Side-chain swaps in a minibinder against the Sebaldella SUKH-3 immunity protein

Target, SUKH-3 immunity protein: MYNFDKDILETLKKSGWQENREIPIHNILEYYEKIRYVCNDMQLKFLKNFSYLEITFENPHVKKFPRLKNIPVRFMLYPLDAAESVFRMRVRDYEIHFNKNMIPIAEVPTEEMTVFLAEDGVFYGGFDESVIEFGNNLNTVLYNLKNGITSPIIEVEDYDDENYDLDREFIKERLRNMKL

Starting binder: MSEKEKERNAYRRGLLLSLIDMAKAGEDPEAIRVEARAIMARVRKRSPDFYRELLKDPDIRALIA

Modelled complex:
Amino acid sequence: MYNFDKDILETLKKSGWQENREIPIHNILEYYEKIRYVCNDMQLKFLKNFSYLEITFENPHVKKFPRLKNIPVRFMLYPLDAAESVFRMRVRDYEIHFNKNMIPIAEVPTEEMTVFLAEDGVFYGGFDESVIEFGNNLNTVLYNLKNGITSPIIEVEDYDDENYDLDREFIKERLRNMKL
Amino acid sequence: MSEKEKERNAYRRGLLLSLIDMAKAGEDPEAIRVEARAIMARVRKRSPDFYRELLKDPDIRALIA
Repeated sequence: MYNFDKDILETLKKSGWQENREIPIHNILEYYEKIRYVCNDMQLKFLKNFSYLEITFENPHVKKFPRLKNIPVRFMLYPLDAAESVFRMRVRDYEIHFNKNMIPIAEVPTEEMTVFLAEDGVFYGGFDESVIEFGNNLNTVLYNLKNGITSPIIEVEDYDDENYDLDREFIKERLRNMKL
Repeated sequence: MSEKEKERNAYRRGLLLSLIDMAKAGEDPEAIRVEARAIMARVRKRSPDFYRELLKDPDIRALIA
């Protein structure tokens, strides 16, 4: 299904990944439905295979910036946390701009970036109005992250689709219910 | 402060501290200033409280002056 370079595959396996891994995702899908994220079969298979993994690399910029020696780069595959990190209406702007559905699947804290998987298999990274095309498969995404390879920034217009001005109160209410 | 926020802040501080080291070693002061200003502008936009905290460091203020 997925082709990985040897070193990336080793890192994935250390994080707990197995080729035929399939975990329950009903809580993710329940939330996505509430805030109108749409998944196709490929996106569903990705979520079942990769959700709840944390993939860690040594910082690729240490040679130029030695103070980064102890600050690893993480690809944090927690889709609910990723969804919480961005407003739904902002993601709708991305979807309109690229004319495709997207789902939030991960975060990269050092890049201040939420990662999205589009309906066509392309991965995007977003922060506010700024978006990058991260790669068209997970191996490329992780390769670029591991090696500090950057992508051109695309500025996305504010479409402000009010049908997607969904209150984040669902997230807040869920978190309140979990505090005790 | 969340663990993700701490990690992001540590990364930004590590970049700036490395640039301070390079400035003290006598490396290209104009290139260092340009890069430090770009980092601080991004921090200011995305984390205003952290931006104000970083400016308390006189070495950082000197770096971007």

All structures and binding outcomes here are computational estimates, and none was measured.

1. The double swap L19→N/E35→K scored below the starting binder. L19, on helix 1, had rested against target F65, while E35, on helix 2, had formed a salt bridge with target K64. The variant could not be placed reliably on the target. A polar amide beside an aromatic ring and a lysine facing another lysine were both plausible causes.

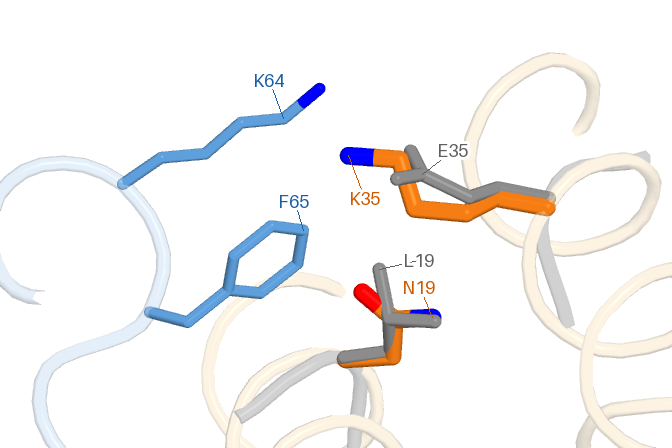
L19→N/E35→K overlaid on the earlier pose near target K64 and F65, with old side chains in gray, new ones in orange and target residues in blue. Dashes in these pictures mark polar contacts in a single prediction; the description keeps to bonds found in a majority of the models.

2. L17→K was predicted to be deleterious. This helix 1 leucine had lain against target R67. No dependable binding mode emerged with lysine, whose positive charge may have been repelled by the arginine.

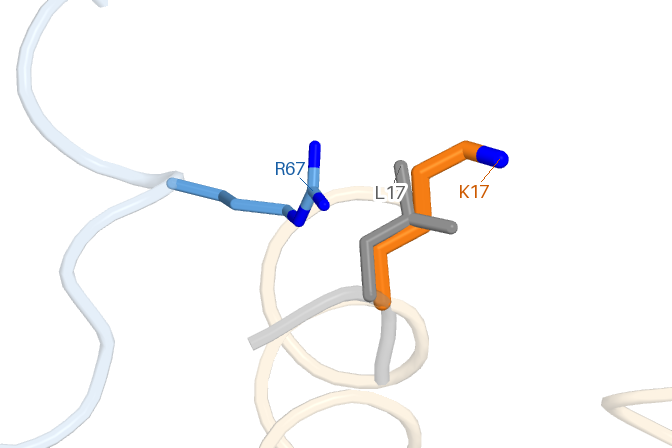
L17→K beside target R67.

3. With K4→R, predicted binding was essentially unchanged, and the swap was not kept. Near the start of helix 1, arginine preserved the lysine's contacts with target M76, E107 and P109, including the salt bridge to E107. It also paired with target D81, and binder E7 reached target P109, but these additions brought no clear benefit.

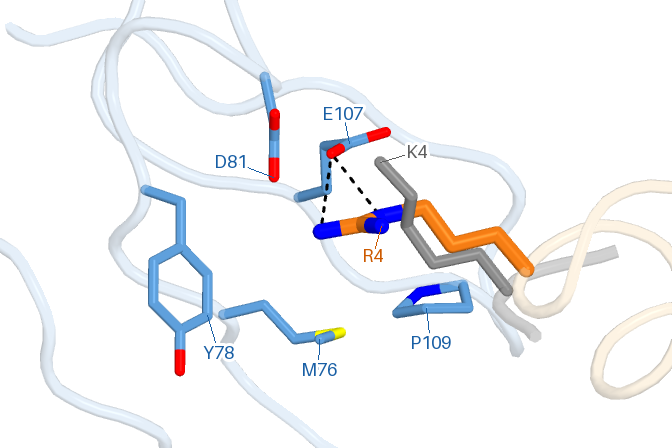
K4→R among target M76, Y78, D81, E107 and P109.

4. D21→N/K45→R came out behind in the prediction. D21 on helix 1 had been paired with target R67, and K45 on helix 2 with target E129. The new complex was too uncertain to interpret. Asparagine removed a complementary charge whereas arginine retained one, making D21→N the likelier cause, although neither swap was tested alone.

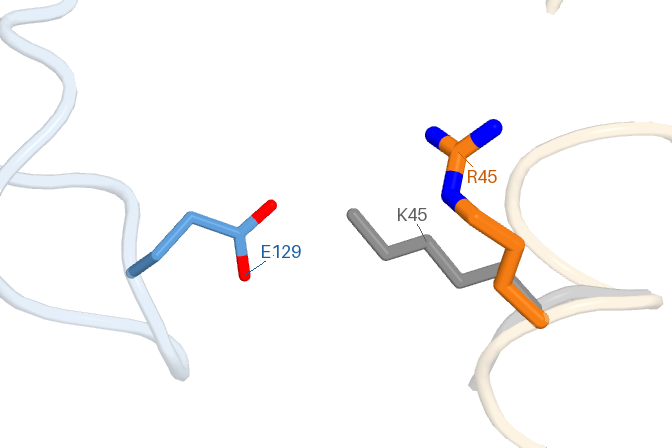
K45→R overlaid on the earlier pose beside target E129.

5. Y11→L/L15→H reduced predicted binding. On helix 1, Y11 had contacted target L68, I71 and T110, and L15 had met target F65 and L68. The variant lacked a convincing placement. Losing the large ring or bringing a polar histidine to this mostly hydrophobic patch could each have contributed.

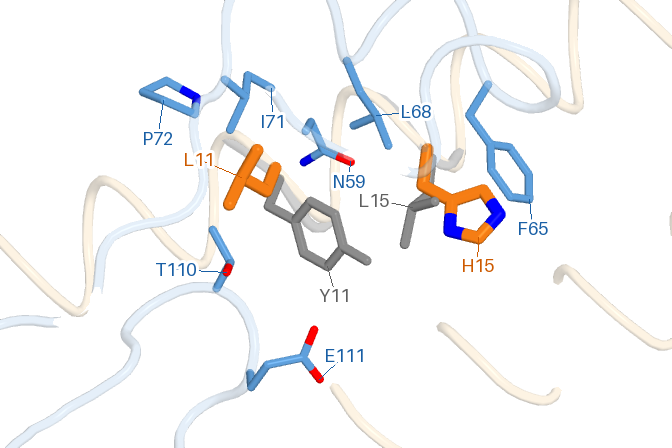
Y11→L/L15→H overlaid on the earlier pose near target F65, L68, I71 and T110.

6. S18→D scored below the working design, which was still the starting binder. The helix 1 serine had sat against target F65 and hydrogen-bonded to the backbone of target R67. No reliable complex was obtained, but aspartate is larger, costly to bury and unable to donate a side-chain hydrogen bond, so it probably fitted this close approach poorly.

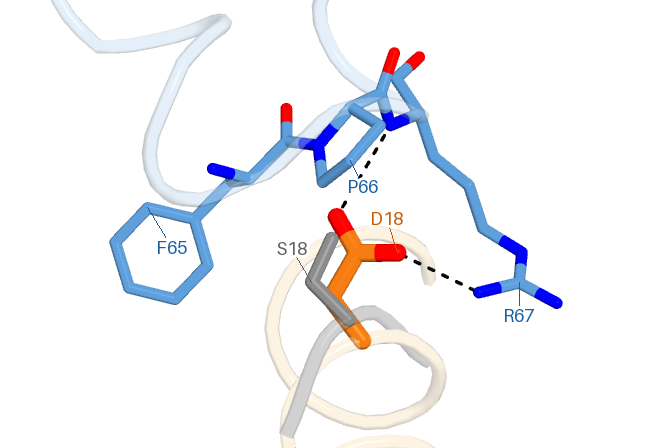
S18→D beside target F65, P66 and R67.

7. Y11→E/D21→E was predicted to be deleterious, and the binder's position was left uncertain. The first swap put a charge where the ring had covered target L68 and I71, a likely mismatch. The second lengthened the acid that had paired with target R67. Their effects could not be separated.

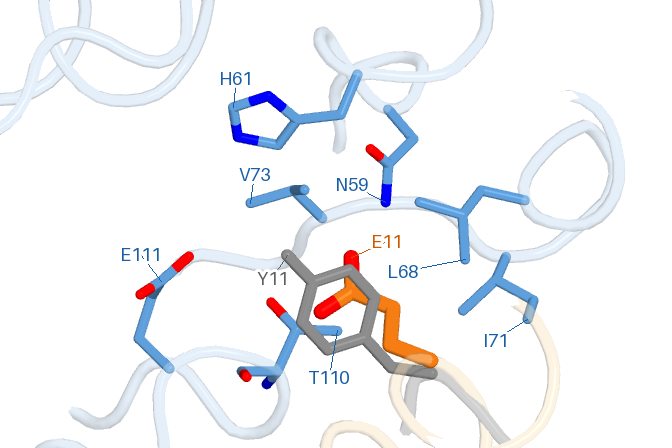
Y11→E overlaid on the earlier pose near target H61, L68, I71 and T110.

8. E5→Q/L15→M improved predicted binding and became the working design. Position 5 of helix 1 made no persistent target contact in either form, while methionine kept the leucine's contacts with target F65 and L68. Binder E7 gained contact with target P109, and binder R8 lost its salt bridge to target E112. The flexible methionine may have conformed better to the hydrophobic patch, but an indirect contribution from Q5 could not be excluded.

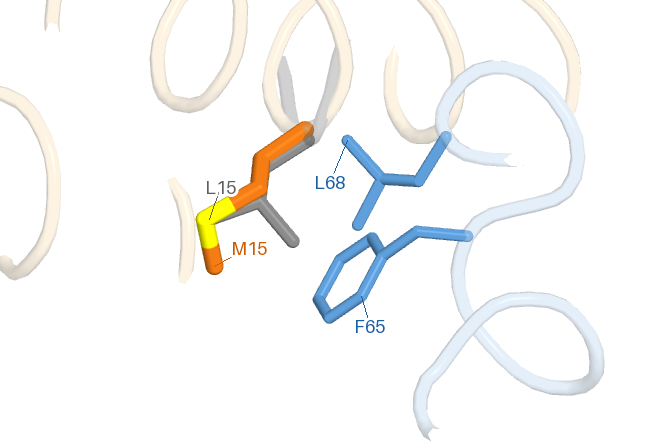
L15→M beside target F65 and L68.

9. R8→S came out far ahead in the prediction and was carried forward. The helix 1 arginine had leaned on target P109 and E112 without forming a salt bridge, whereas serine stayed against E112 and hydrogen-bonded to it. Binder R12 and R46 also gained hydrogen bonds to the target backbone at T110 and E111, respectively. Removing the bulky side chain probably let both helices settle more closely against this segment.

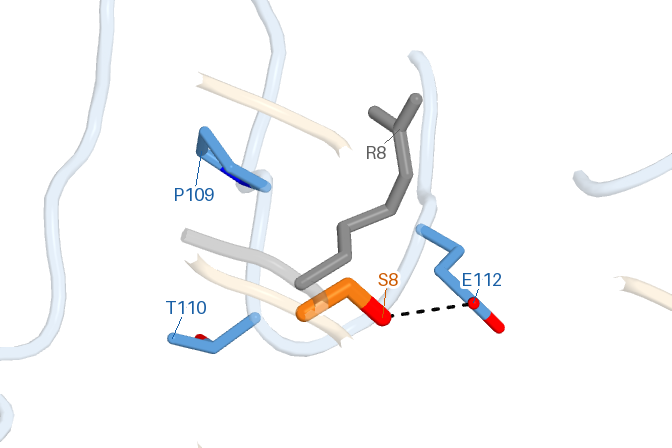
R8→S near target P109, T110 and E112.

10. K4→R/M15→A scored far below the new working design. R4 kept the salt bridge to target E107 and the contact with P109, but no longer reached M76. A15 still touched target F65 but lost L68. Because K4→R had been neutral in design 3, albeit in an earlier background, the reduced hydrophobic coverage at position 15 was the more likely cause.

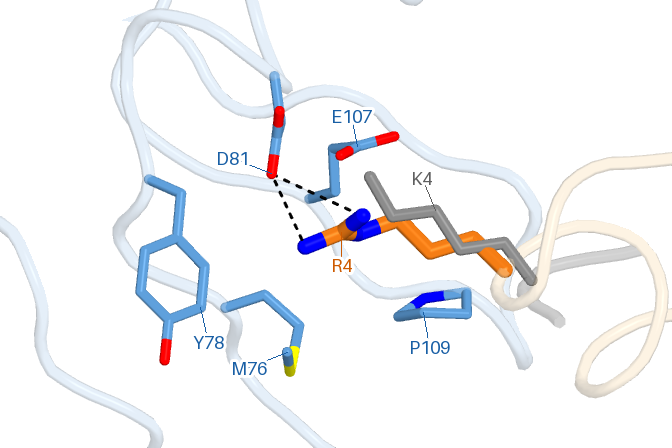
K4→R with target M76, Y78, D81, E107 and P109.

11. With S18→H, predicted binding was greatly reduced. Serine had contacted target F65 and R67 and bonded to the R67 backbone. Histidine instead lay against target F65 and P66 and bonded to the backbone of K64. Together with design 6, this suggested that the site had room only for a small side chain.

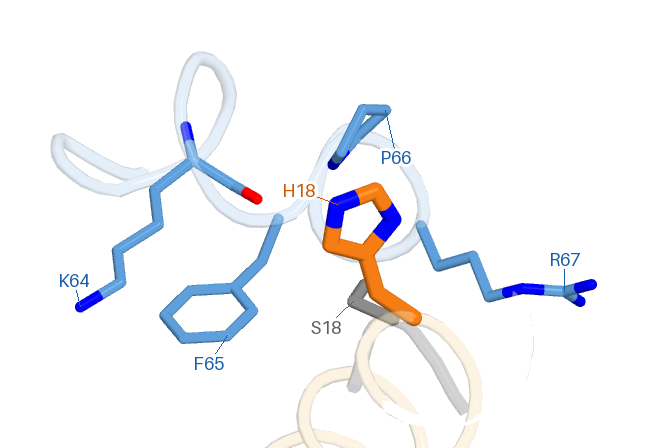
S18→H beside target K64, F65, P66 and R67.

12. E35→Q was predicted to be strongly deleterious. The glutamate had paired with target K64 and touched target F65, and its replacement gave no trustworthy arrangement of the two proteins. Since glutamine is nearly the same size but uncharged, the result pointed to the negative charge as the important feature.

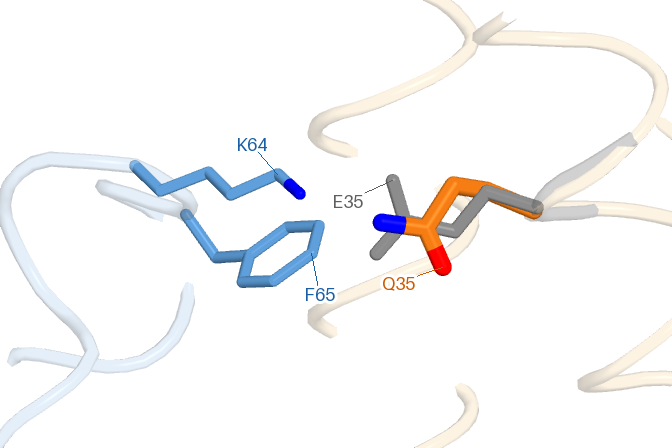
E35→Q overlaid on the earlier pose near target K64 and F65.

13. L17→R came out behind the working design in the prediction. Arginine maintained contact with target R67 but brought two positive charges close together. Repulsion would account for both this result and that of lysine in design 2.

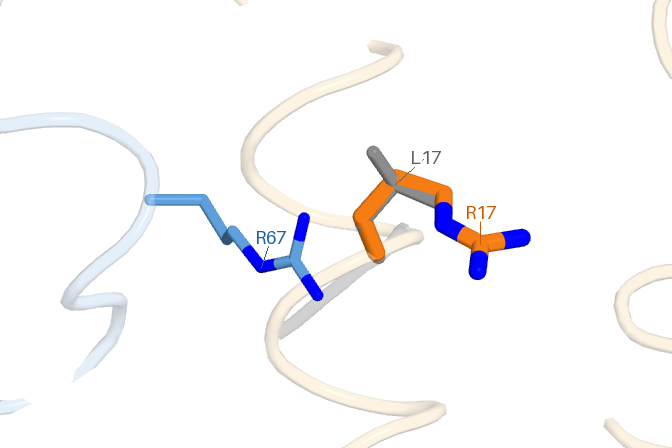
L17→R beside target R67.

14. S8→R/G14→A sharply reduced predicted binding. The restored arginine touched target E112 without the serine's hydrogen bond, and binder R46 no longer nestled against E112. On helix 1, G14 had only grazed target R67 and L68, whereas alanine made fuller contact with R67; binder E35 also gained packing against target K64. Reversal of design 9 probably explained much of the loss, leaving the effect of alanine unresolved.

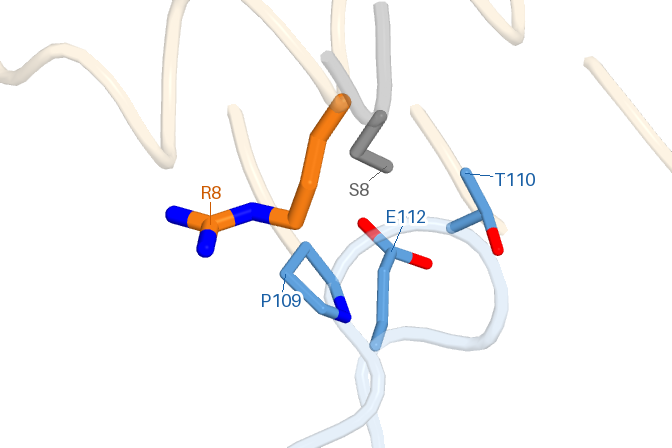
S8→R near target P109, T110 and E112.

15. E7→Q/M15→A scored far below the working design and could not be positioned with confidence. E7, on helix 1, had formed a salt bridge with target R74 and contacted target P109 and T110. Its charge was removed along with most of the side chain that had covered target F65 and L68. Both designs containing A15 thus fared badly, although neither isolated it.

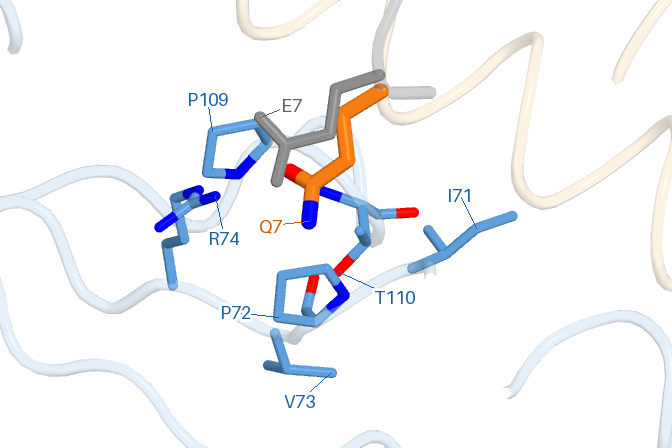
E7→Q overlaid on the earlier pose near target R74, P109 and T110.

16. L17→I/D21→E was predicted to be highly deleterious. I17 still lay against target R67, and E21 still formed the salt bridge to it. The only loss was the packing of binder S18 against the same arginine, so the contacts did not explain the size of the drop. The surroundings of R67 may have been sensitive to side-chain branching or length.

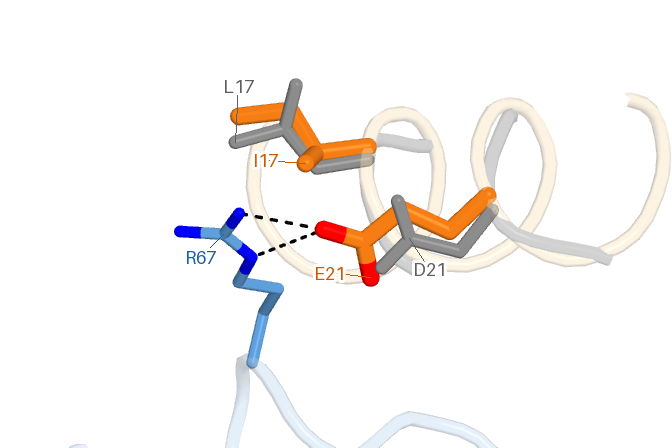
L17→I/D21→E around target R67.

17. R12→H/E35→D was predicted to be roughly neutral and was not retained. On helix 1, histidine gave up the arginine's hydrogen bond to the target T110 backbone and merely brushed that residue. D35 kept the salt bridge to target K64 but lost contact with F65. Binder K4 shifted its packing from target M76 and E107 to E112, and binder S8 lost its hydrogen bond to E112. Either these changes mattered little or the two swaps offset each other.

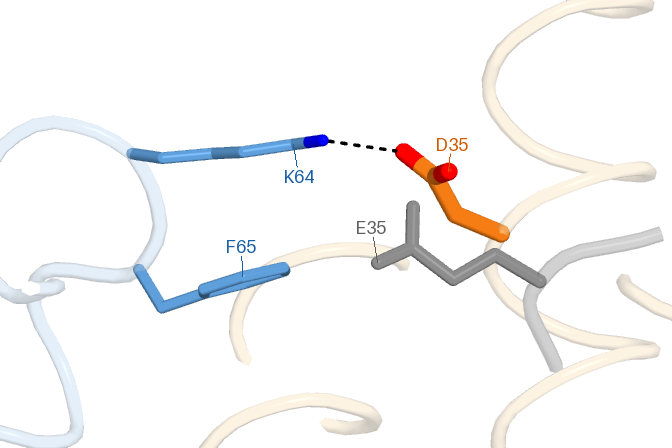
E35→D beside target K64 and F65.

18. Y11→F/E35→D scored above the working design and replaced it. Phenylalanine retained the contacts with target L68 and T110 and exchanged I71 for H61. D35 again paired with target K64 without touching F65. Dropping the hydroxyl may have let the ring sit more favorably, but neither swap could be credited alone.

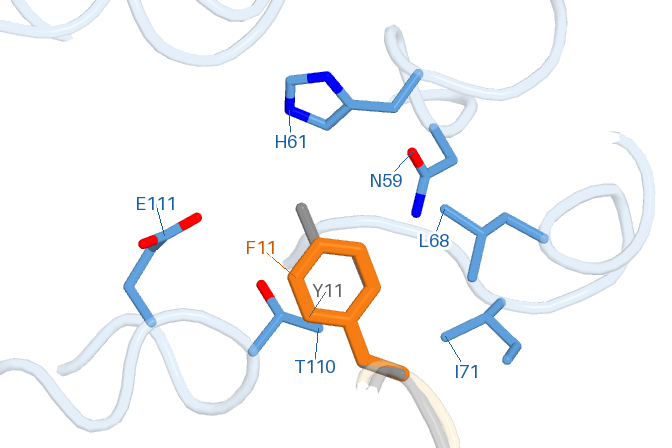
Y11→F among target H61, L68, I71 and T110.

Design 18 was the best overall. It carried E5→Q/R8→S/Y11→F/L15→M/E35→D, scored far above the starting binder and had a confidently predicted interface.

Final binder: MSEKQKESNAFRRGMLLSLIDMAKAGEDPEAIRVDARAIMARVRKRSPDFYRELLKDPDIRALIA

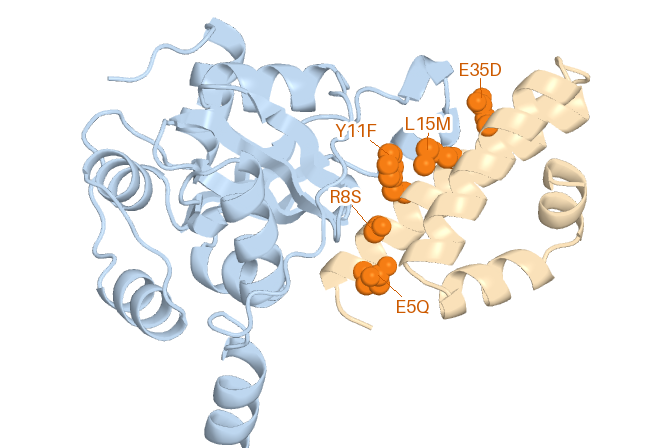
The final complex, with the target in pale blue, the binder in pale orange and side chains that differ from the start as orange spheres.

The predictions favored a hydrophobic center on binder helix 1, with an aromatic ring at 11, a long nonpolar side chain at 15 and leucine at 19 together covering target H61, F65 and L68. They also favored small serines at 8 and 18, bonded to target E112 and the target R67 backbone, respectively. R8→S was the one large gain, plausibly through its size, since design 17 lost the S8 hydrogen bond at no net cost. Around target R67, the original binder L17 and D21 were preferred over every variant tried.

Complementary charges surrounded this center. Binder position 35 called for an acid of either length opposite target K64, and position 4 accepted lysine or arginine opposite target E107. The best design also paired binder E7 with target R74, binder R42 and R46 with the acidic target E111–E112 segment, and binder K45 with target E129, although these pairings were not tested individually. The predictions argued against positive charge at binder position 17, larger side chains at 8 or 18 and loss of the charge at 35. Less directly, through double swaps, they also argued against removing the ring at 11 or shortening 15 to alanine.